# Nanobody swaps against a Chitinophagaceae SET-domain protein

The target was the SET domain-containing protein-lysine N-methyltransferase from a Chitinophagaceae bacterium, and the binder was a nanobody. All structures and binding outcomes here were computed by models; none was measured.

Target sequence: MLTQTAAAQGRTIISSHGNTAVWEDQANGQRALYAASAIDAGACIAEFHAAAIMHTPSYLTVQKDDDEHIHLSPAHLQYVNHSCAPNAFFDTTYMSLIALKPIAAGEEITFFYPSSEWDMAQSFSCRCGSEQCLGEIKGAAHLPADVLIRYHLTDYINRKIQQSCSERH

Starting design: DVQLVESGGGVVQPGGSLRLSCVASGYISNIYVLGWYRQAPGKEREKVAHIYIGLSPKYADSAKGRFTISRDESKNTVYLQMNSLRPEDTAAYYCRAGSTTLPLYYWGQGTLVTVSS

A model of the two together, with the target as the first chain:
């Protein structure tokens, strides 16, 4: 069933991880994490820990503090891509990836990169396709408050916002 | 909207025990995690223990072996049983809930624990 869904979307299953699977796009080789079965809102998709702690970010890390960028374990979590309308959240306080809403079988699991990343070394142009797509993704430091209030943010990002906030707005 | 009300704090001698309670009310169906934090005078607030709905409890190193977090699902209550209390456990203790809807976190008002002779 899941194999048929992946093939219908032009993707191949690379690996399976309980109720999730990594799919690879046949056209461009890009990978993403997908729900293998339905996931309820509030469910823990995966517990994670730091396989390594880096002082600088890379495309494989999630930021936990100013100088703390972690490589995720289990490693398949590196494949959770960005969306401006995410269905999941990397809660770095409790070290768990949680579902923010119901996620159907065959649906991509996504998170909001600025929810954990303060000031990204390299921005990128978002192709999530959502109605509220922000366009360029640079980290939370580059977003106005009326955008940030719409998202679940880590304790780290909320702390950074508070530290930077003496604004008139 | 979620409201959290802590109780059970007080003054206790070293080696004593206390049980803290936190009653959650309101739109609690969206809560996925409950936890206890504490803040000693002059220190930053720190996590003591937490419990995800459906997962085993987790503890800070300072709490392991002495404190136990538990839930009574029927009463929407989370407890912190604190045994073998030490003067360094003196702090305001706060209940925290995490929600899948915004706002992400709710805090209780806190309950004071003083460990002194």

Numbering runs sequentially along each chain, not by an antibody scheme. In the starting pose, CDR1 and the framework sat around target Y94 and D91. CDR2 reached target C44, E47 and S96, with K58 forming a salt bridge to E47. CDR3 ran along target L100 and the Y151–H152 loop, and its R96 paired with target D155. This design was the first template.

## 1. Positions 32, 100, 102 and 105

The swaps were Y to D at position 32, T to I at position 100, L to I at position 102 and Y to H at position 105. Y32 had packed on target G42 and I98 and hydrogen-bonded to target D91. T100 had packed on target L100 and made a backbone hydrogen bond to target H152. L102 had packed on target R150, Y151 and H152, while Y105 had hydrogen-bonded to D91 and packed on Y94.

The set is predicted to destabilize the complex severely, so the template stayed. No trustworthy pose emerged, leaving no new contacts to read. One likely factor is D32, whose negative charge would sit near target D91.

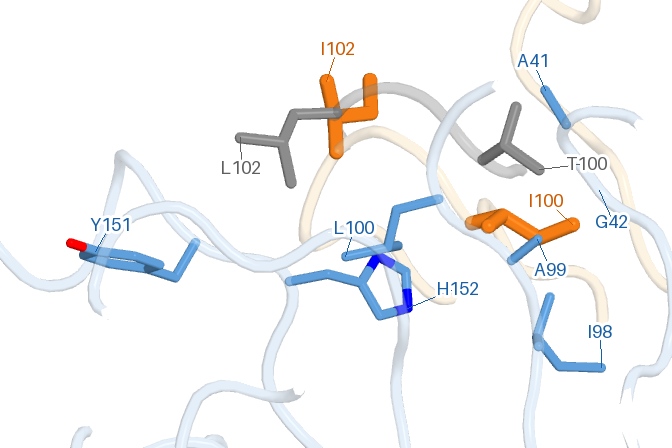
Close-up of T100I and L102I, with the old side chains gray, the new ones orange and target residues including L100, Y151 and H152 blue. The close-ups each come from a single predicted structure, whose polar contacts are dashed; the text follows the consensus of the predictions, so the two can differ.

## 2. Positions 96, 101 and 102

Here R became L at position 96, T became Y at position 101 and L became S at position 102. R96 had held a salt bridge with target D155, T101 a backbone hydrogen bond to target H152, and L102 its packing on target R150, Y151 and H152.

Predicted affinity decreases greatly, and the template was kept. The pose was again unreliable. Leucine cannot replace arginine's charge opposite D155, which may be part of the cause.

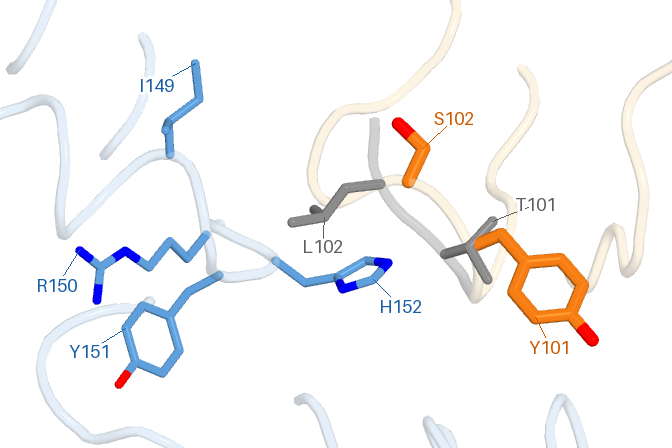
Close-up of L102S and T101Y beside target I149, R150, Y151 and H152.

## 3. Positions 32, 55 and 101

This step combined Y to W at position 32, L to I at position 55 and T to G at position 101. Y32 had touched target G42, I98 and D91; L55 had packed on target C44 and E47; T101 had offered its backbone to target H152.

The trio is expected to hurt binding badly, and nothing was carried forward. Without a dependable pose, the contacts do not explain why.

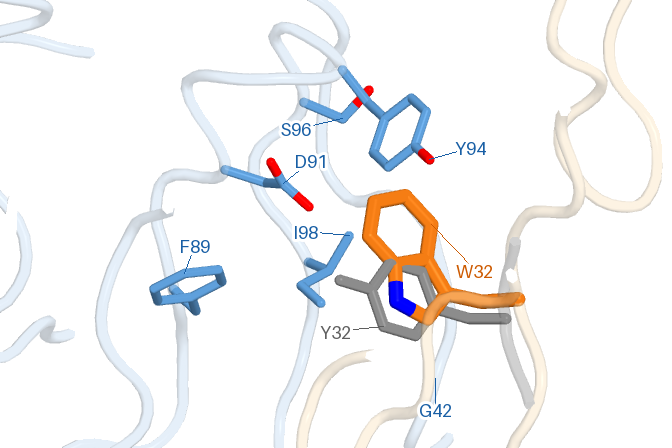
Close-up of Y32W near target G42, D91, Y94 and I98.

## 4. Positions 52, 55 and 100

The swaps were Y to L at position 52, L to G at position 55 and T to V at position 100. Y52 had packed on target Y94, S96 and I98 and hydrogen-bonded to S96. L55 had covered target C44 and E47, and T100 had packed on target L100 while its backbone bonded to H152.

Together they are predicted to stabilize the complex strongly, and all three joined the template. L52 now packed on C44, G55 made no steady contact, and V100 packed on target A41, G42 and L100. R96 added a hydrogen bond to target Y94. Valine's nonpolar side chain probably suits the surface around L100, but the swaps came together and cannot be credited singly.

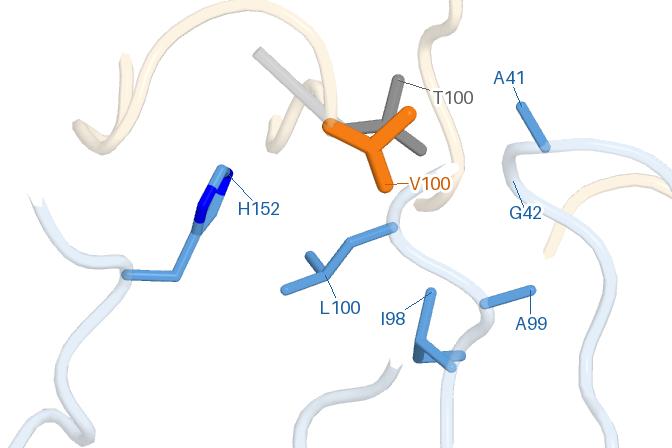
Close-up of T100V beside target A41, G42, L100 and H152.

## 5. Positions 32, 96 and 100

On the new template, Y became D at position 32, R became K at position 96 and V became I at position 100. Y32 still held target G42, I98 and D91; R96 held target Y94 and D155; V100 packed on target A41, G42 and L100.

A large loss of affinity is predicted, so the template was unchanged. The model settled on no reliable pose. As in step 1, an aspartate close to target D91 may have brought repulsion.

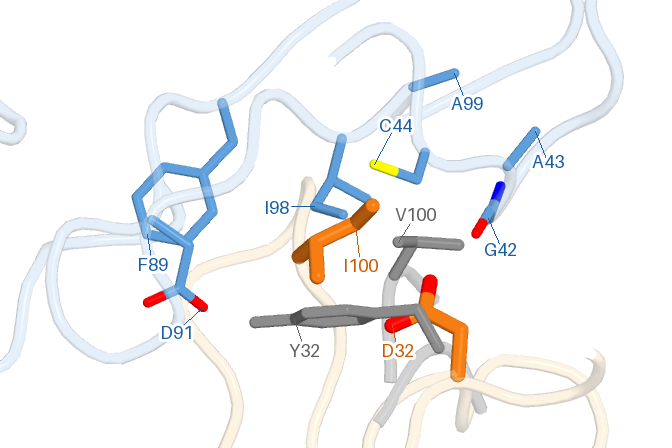
Close-up of V100I and Y32D laid onto the earlier design's pose, with target G42, C44, D91 and I98.

## 6. Positions 32, 96 and 102

Next came Y to F at position 32, R to K at position 96 and L to S at position 102. The first two old residues had the contacts just described; L102 was making a backbone hydrogen bond to target H152.

The combination is predicted to destabilize the complex by a wide margin, and the template held. F32 kept its packing on target G42 and I98 but lost the bond to D91. K96 kept Y94 but lost the salt bridge to D155, while S102 kept its backbone bond. Losing polar partners at D91 and D155 probably contributed.

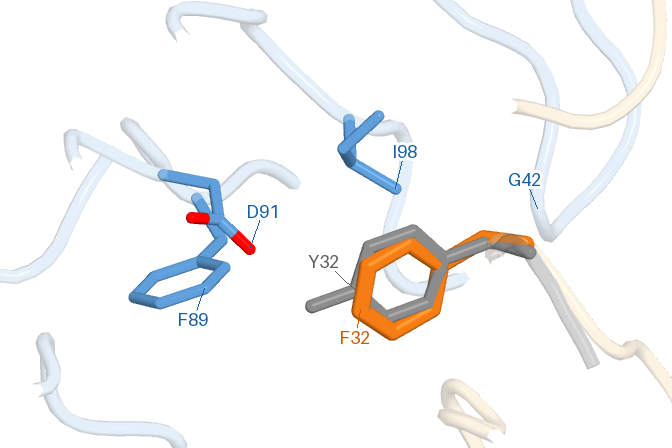
Close-up of Y32F near target G42, F89, D91 and I98.

## 7. Positions 32, 52 and 105

This step paired Y to W at position 32 with L to F at position 52 and Y to D at position 105. Y32 had bonded to target D91, L52 had packed on target C44, and Y105 had bonded to D91 and packed on Y94.

Predicted affinity drops sharply; the template remained. W32 packed on target G42, D91, Y94 and I98 without the hydrogen bond. F52 moved from C44 to Y94, and D105 had no steady contact. Negative D105 was probably a poor neighbor for negative D91.

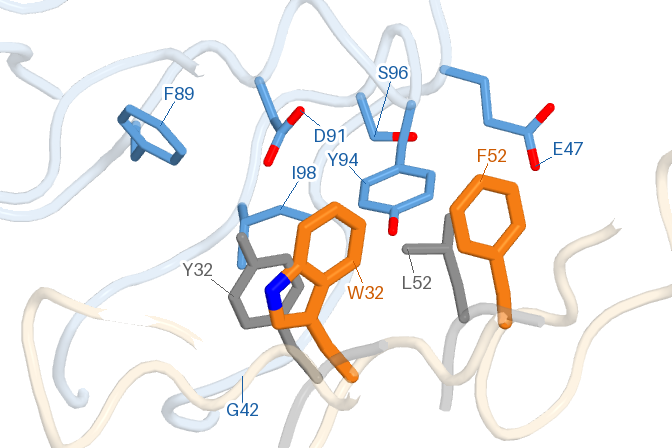
Close-up of Y32W and L52F near target G42, E47, D91, Y94 and I98.

## 8. Positions 33, 58 and 103

The swaps were V to T at position 33, K to R at position 58 and P to V at position 103. V33 had packed on target Y94, K58 had paired with target E47, and P103 had packed on target R150, Y151 and H152.

They are expected to hurt considerably, and none was kept. T33 and R58 preserved their contacts, but V103 lost all of its packing. Elsewhere, L52 left target C44 and S99 lost its backbone bond to H152. The lost P103 contacts may be part of the reason.

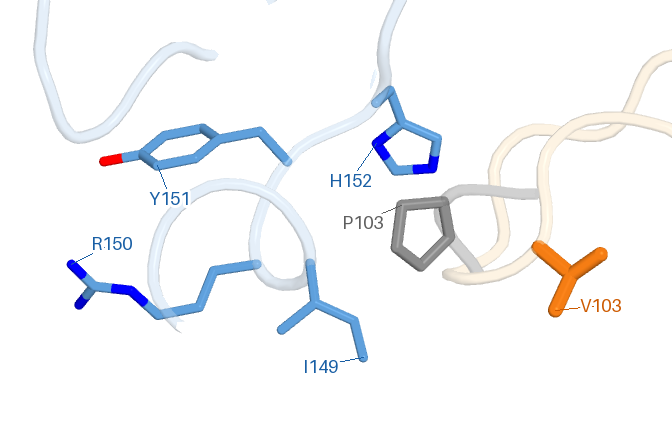
Close-up of P103V beside target I149, R150, Y151 and H152.

## 9. Positions 54, 57, 99 and 104

Four swaps were made: G to S at position 54, P to T at position 57, S to T at position 99 and L to V at position 104. Only S99 had a steady contact, a backbone hydrogen bond to target H152.

The set is predicted to stabilize the complex clearly, and all four entered the template. T99 kept its bond, and V104 packed on H152. S54 and T57 still touched nothing steadily, but S56 gained a hydrogen bond to target E47, and the backbones of V100 and T101 bonded to H152. These added contacts probably helped, though no single swap can be credited.

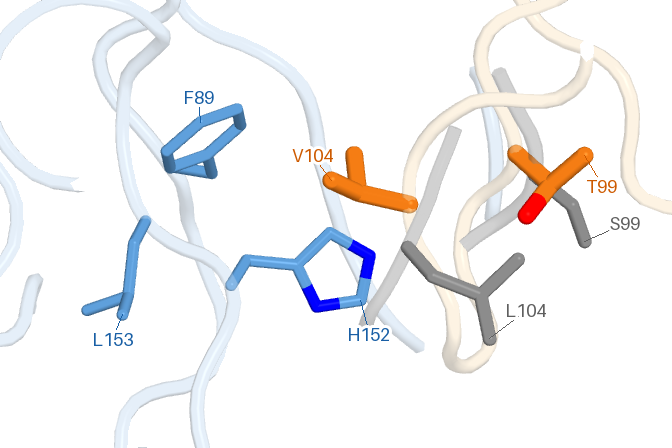
Close-up of S99T and L104V beside target F89, H152 and L153.

## 10. Positions 100, 102, 104 and 105

Here V became I at position 100, L became I at position 102, V became D at position 104 and Y became R at position 105. V100 had packed on target L100 and bonded through its backbone to H152. L102 had packed on target R150, Y151 and H152, V104 on H152, and Y105 had engaged D91 and Y94.

Predicted affinity is essentially unchanged, and the template was retained. I100 and I102 kept the old contacts, D104 added a hydrogen bond to H152, and R105 formed salt bridges with target D91 and D155. The backbone bonds from T99 and T101 disappeared, so gains and losses may have balanced.

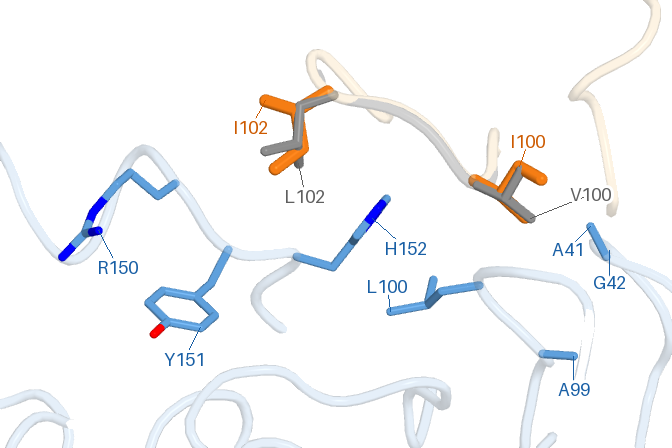
Close-up of V100I and L102I beside target A41, G42, L100, R150, Y151 and H152.

## 11. Positions 52, 53, 99 and 105

The changes were L to P at position 52, I to F at position 53, T to I at position 99 and Y to F at position 105. L52 had packed on target C44 and E47, I53 had only grazed target G42, T99 had bonded through its backbone to H152, and Y105 had held D91 and Y94.

A severe loss is predicted, and the template stood. P52 had no steady contact, F53 still only grazed G42, and I99 kept its backbone bond. F105 made just glancing contacts. Phenylalanine lacks tyrosine's hydroxyl, which probably explains the missing bond to D91.

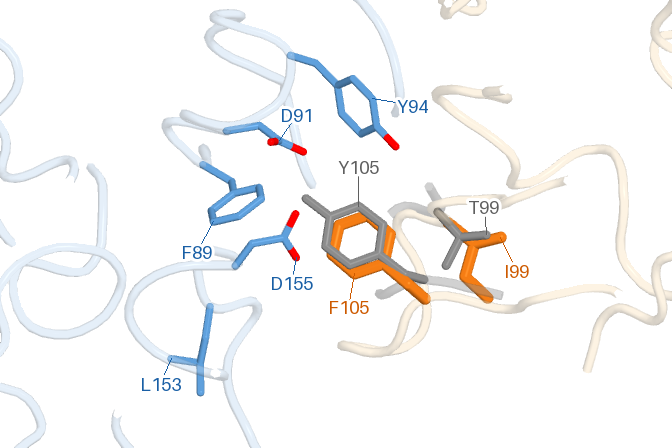
Close-up of Y105F and T99I near target F89, D91, Y94, L153 and D155.

## 12. Positions 52, 96, 99 and 100

This step took L to G at position 52, R to L at position 96, T to P at position 99 and V to I at position 100. L52 had packed on target C44 and E47, R96 had engaged Y94 and D155, and T99 and V100 had both bonded through their backbones to H152.

The complex is predicted to be strongly destabilized, and the template did not change. No pose could be trusted. Uncharged L96 could not pair with D155, a plausible contributor.

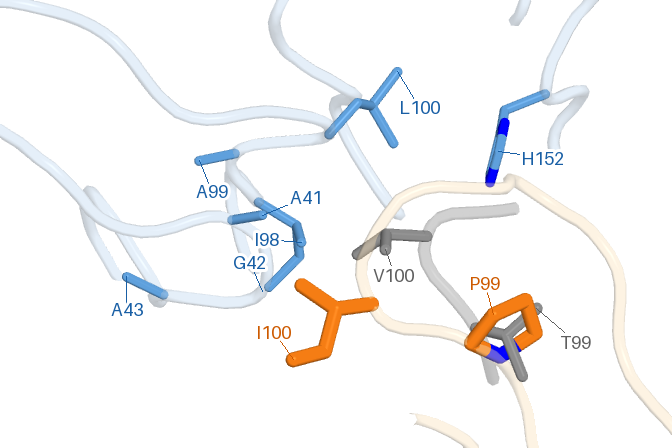
Close-up of V100I and T99P laid onto the earlier design's pose, with target A41, G42, L100 and H152.

## 13. Positions 32, 56 and 96

The swaps were Y to R at position 32, S to T at position 56 and R to G at position 96. Y32 had held target G42, I98 and D91, S56 had hydrogen-bonded to target E47, and R96 had engaged target Y94 and D155.

Predicted affinity falls steeply, so all three were dropped. The pose was too uncertain to read. Glycine has no side chain to reach D155, which may have mattered.

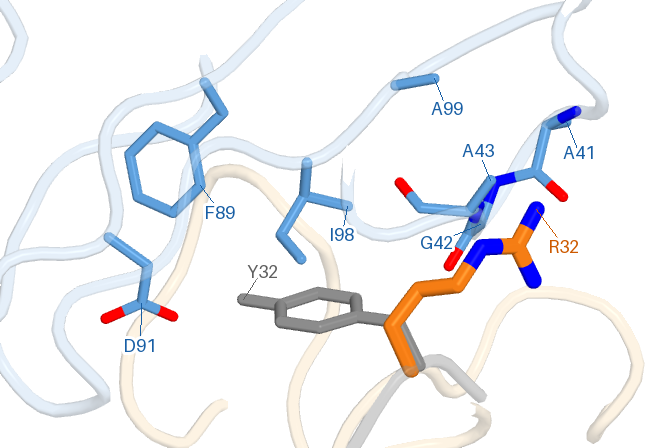
Close-up of Y32R laid onto the earlier design's pose, with target G42, F89, D91 and I98.

## 14. Positions 34, 53 and 102

L became T at position 34, I became A at position 53 and L became S at position 102. L34 had no steady contact, I53 only grazed target G42, and L102 packed on target R150, Y151 and H152.

The net effect is predicted to be negligible, and the template was left alone. S102 exchanged its packing for a backbone hydrogen bond to H152. The backbone bonds from V100 and T101 vanished, as did V104's packing, so the contacts do not explain the even result.

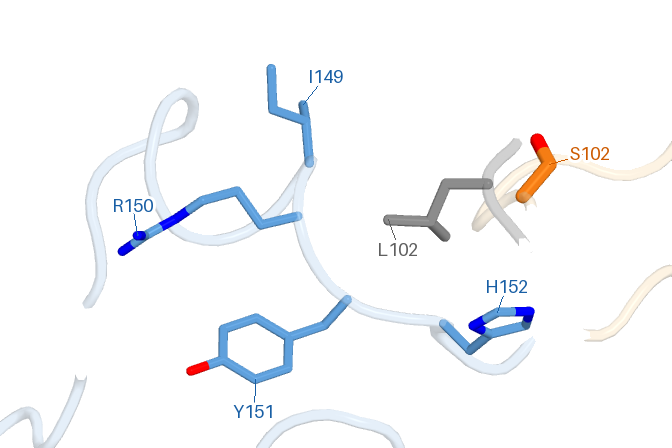
Close-up of L102S beside target I149, R150, Y151 and H152.

## 15. Positions 50, 56 and 104

This step used H to W at position 50, S to K at position 56 and V to Y at position 104. H50 had packed on target Y94, S56 had hydrogen-bonded to target E47, and V104 had packed on target H152.

The swaps are predicted to weaken binding greatly, and the template persisted. Yet W50 still packed on Y94, K56 formed a salt bridge with E47, and Y104 packed on Y151 and H152 and bonded to the backbone of H152. L52, however, lost C44 and E47. The larger side chains may have disturbed the fit elsewhere.

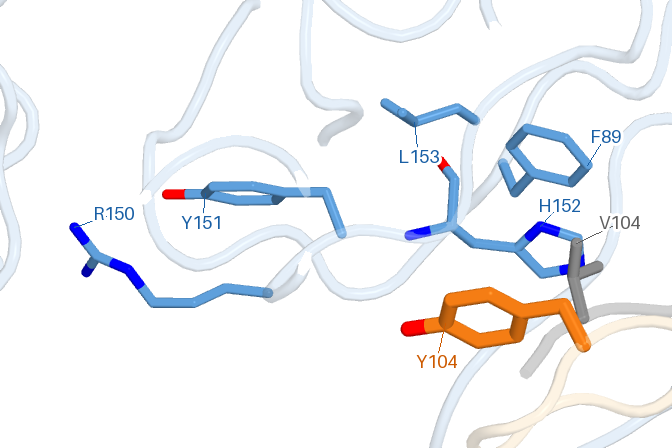
Close-up of V104Y beside target R150, Y151, H152 and L153.

## 16. Positions 52, 102 and 104

The swaps were L to S at position 52, L to D at position 102 and V to L at position 104. L52 had packed on target C44 and E47, L102 on target R150, Y151 and H152, and V104 on H152.

Major destabilization is predicted, and the template was not replaced. The pose shifted, and none of the three new residues made steady contact. Small, polar S52 could not supply leucine's nonpolar packing, a likely part of the loss.

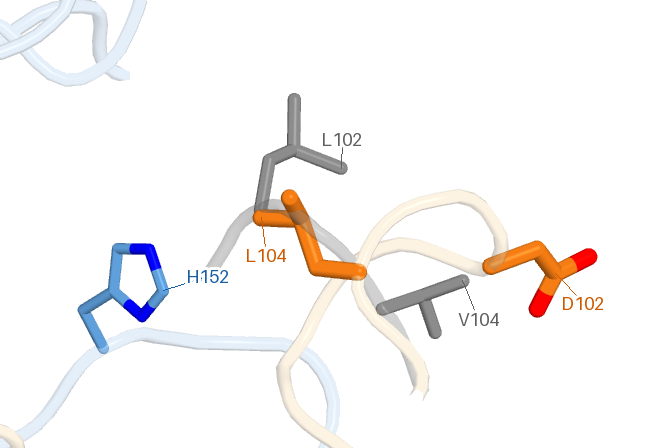
Close-up of L102D and V104L, with the old binder laid onto the new pose and target H152 drawn.

## The final design

The best design was the template from step 9. It carried Y52L, G54S, L55G, P57T, S99T, T100V and L104V, and its predicted affinity is far higher than the starting design's.

Final design: DVQLVESGGGVVQPGGSLRLSCVASGYISNIYVLGWYRQAPGKEREKVAHILISGSTKYADSAKGRFTISRDESKNTVYLQMNSLRPEDTAAYYCRAGTVTLPVYYWGQGTLVTVSS

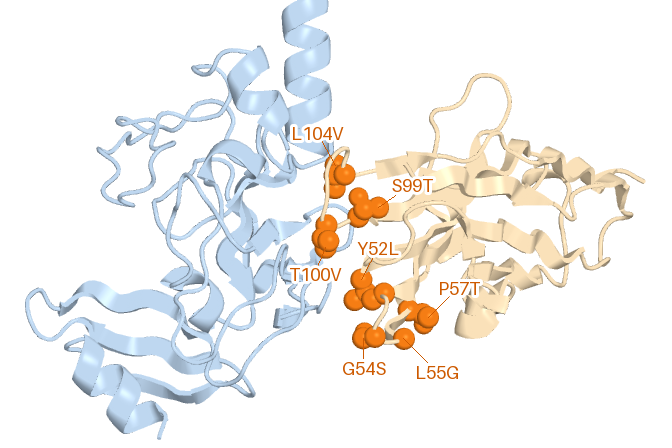
The whole final complex, with the target pale blue, the binder pale orange and the side chains that differ from the start as orange spheres.

## What this target wants from a binder

The predictions favor an aromatic residue with a hydroxyl at position 32, packing on target G42 and I98 while bonding to D91. Replacing Y32 with D, W, F or R always accompanied a large loss, though never alone. R96 showed the same pattern with K, L and G: its charge faces target D155, and lysine, where its pose could be read, did not keep that pairing.

At position 52, the model favors leucine against target C44 and E47; sets containing F, P, G or S there all fared badly. Position 100 suits a branched nonpolar residue against target L100: valine arrived with a large gain, and isoleucine was tolerated in one set. Y105 serves D91 and Y94 well. Arginine was tolerated there, while sets with H, D or F failed.

Around H152, backbone hydrogen bonds from CDR3 matter alongside modest side chains. Position 102 accepted I or S in neutral sets, and position 104 accepted V or D, but Y or L at 104 appeared only in sets that lost badly from the final template. The safest course is to avoid aspartate near D91, keep the positive charge facing D155, and preserve the nonpolar contact at C44. Because swaps were always grouped, these are leads to test singly, not settled rules.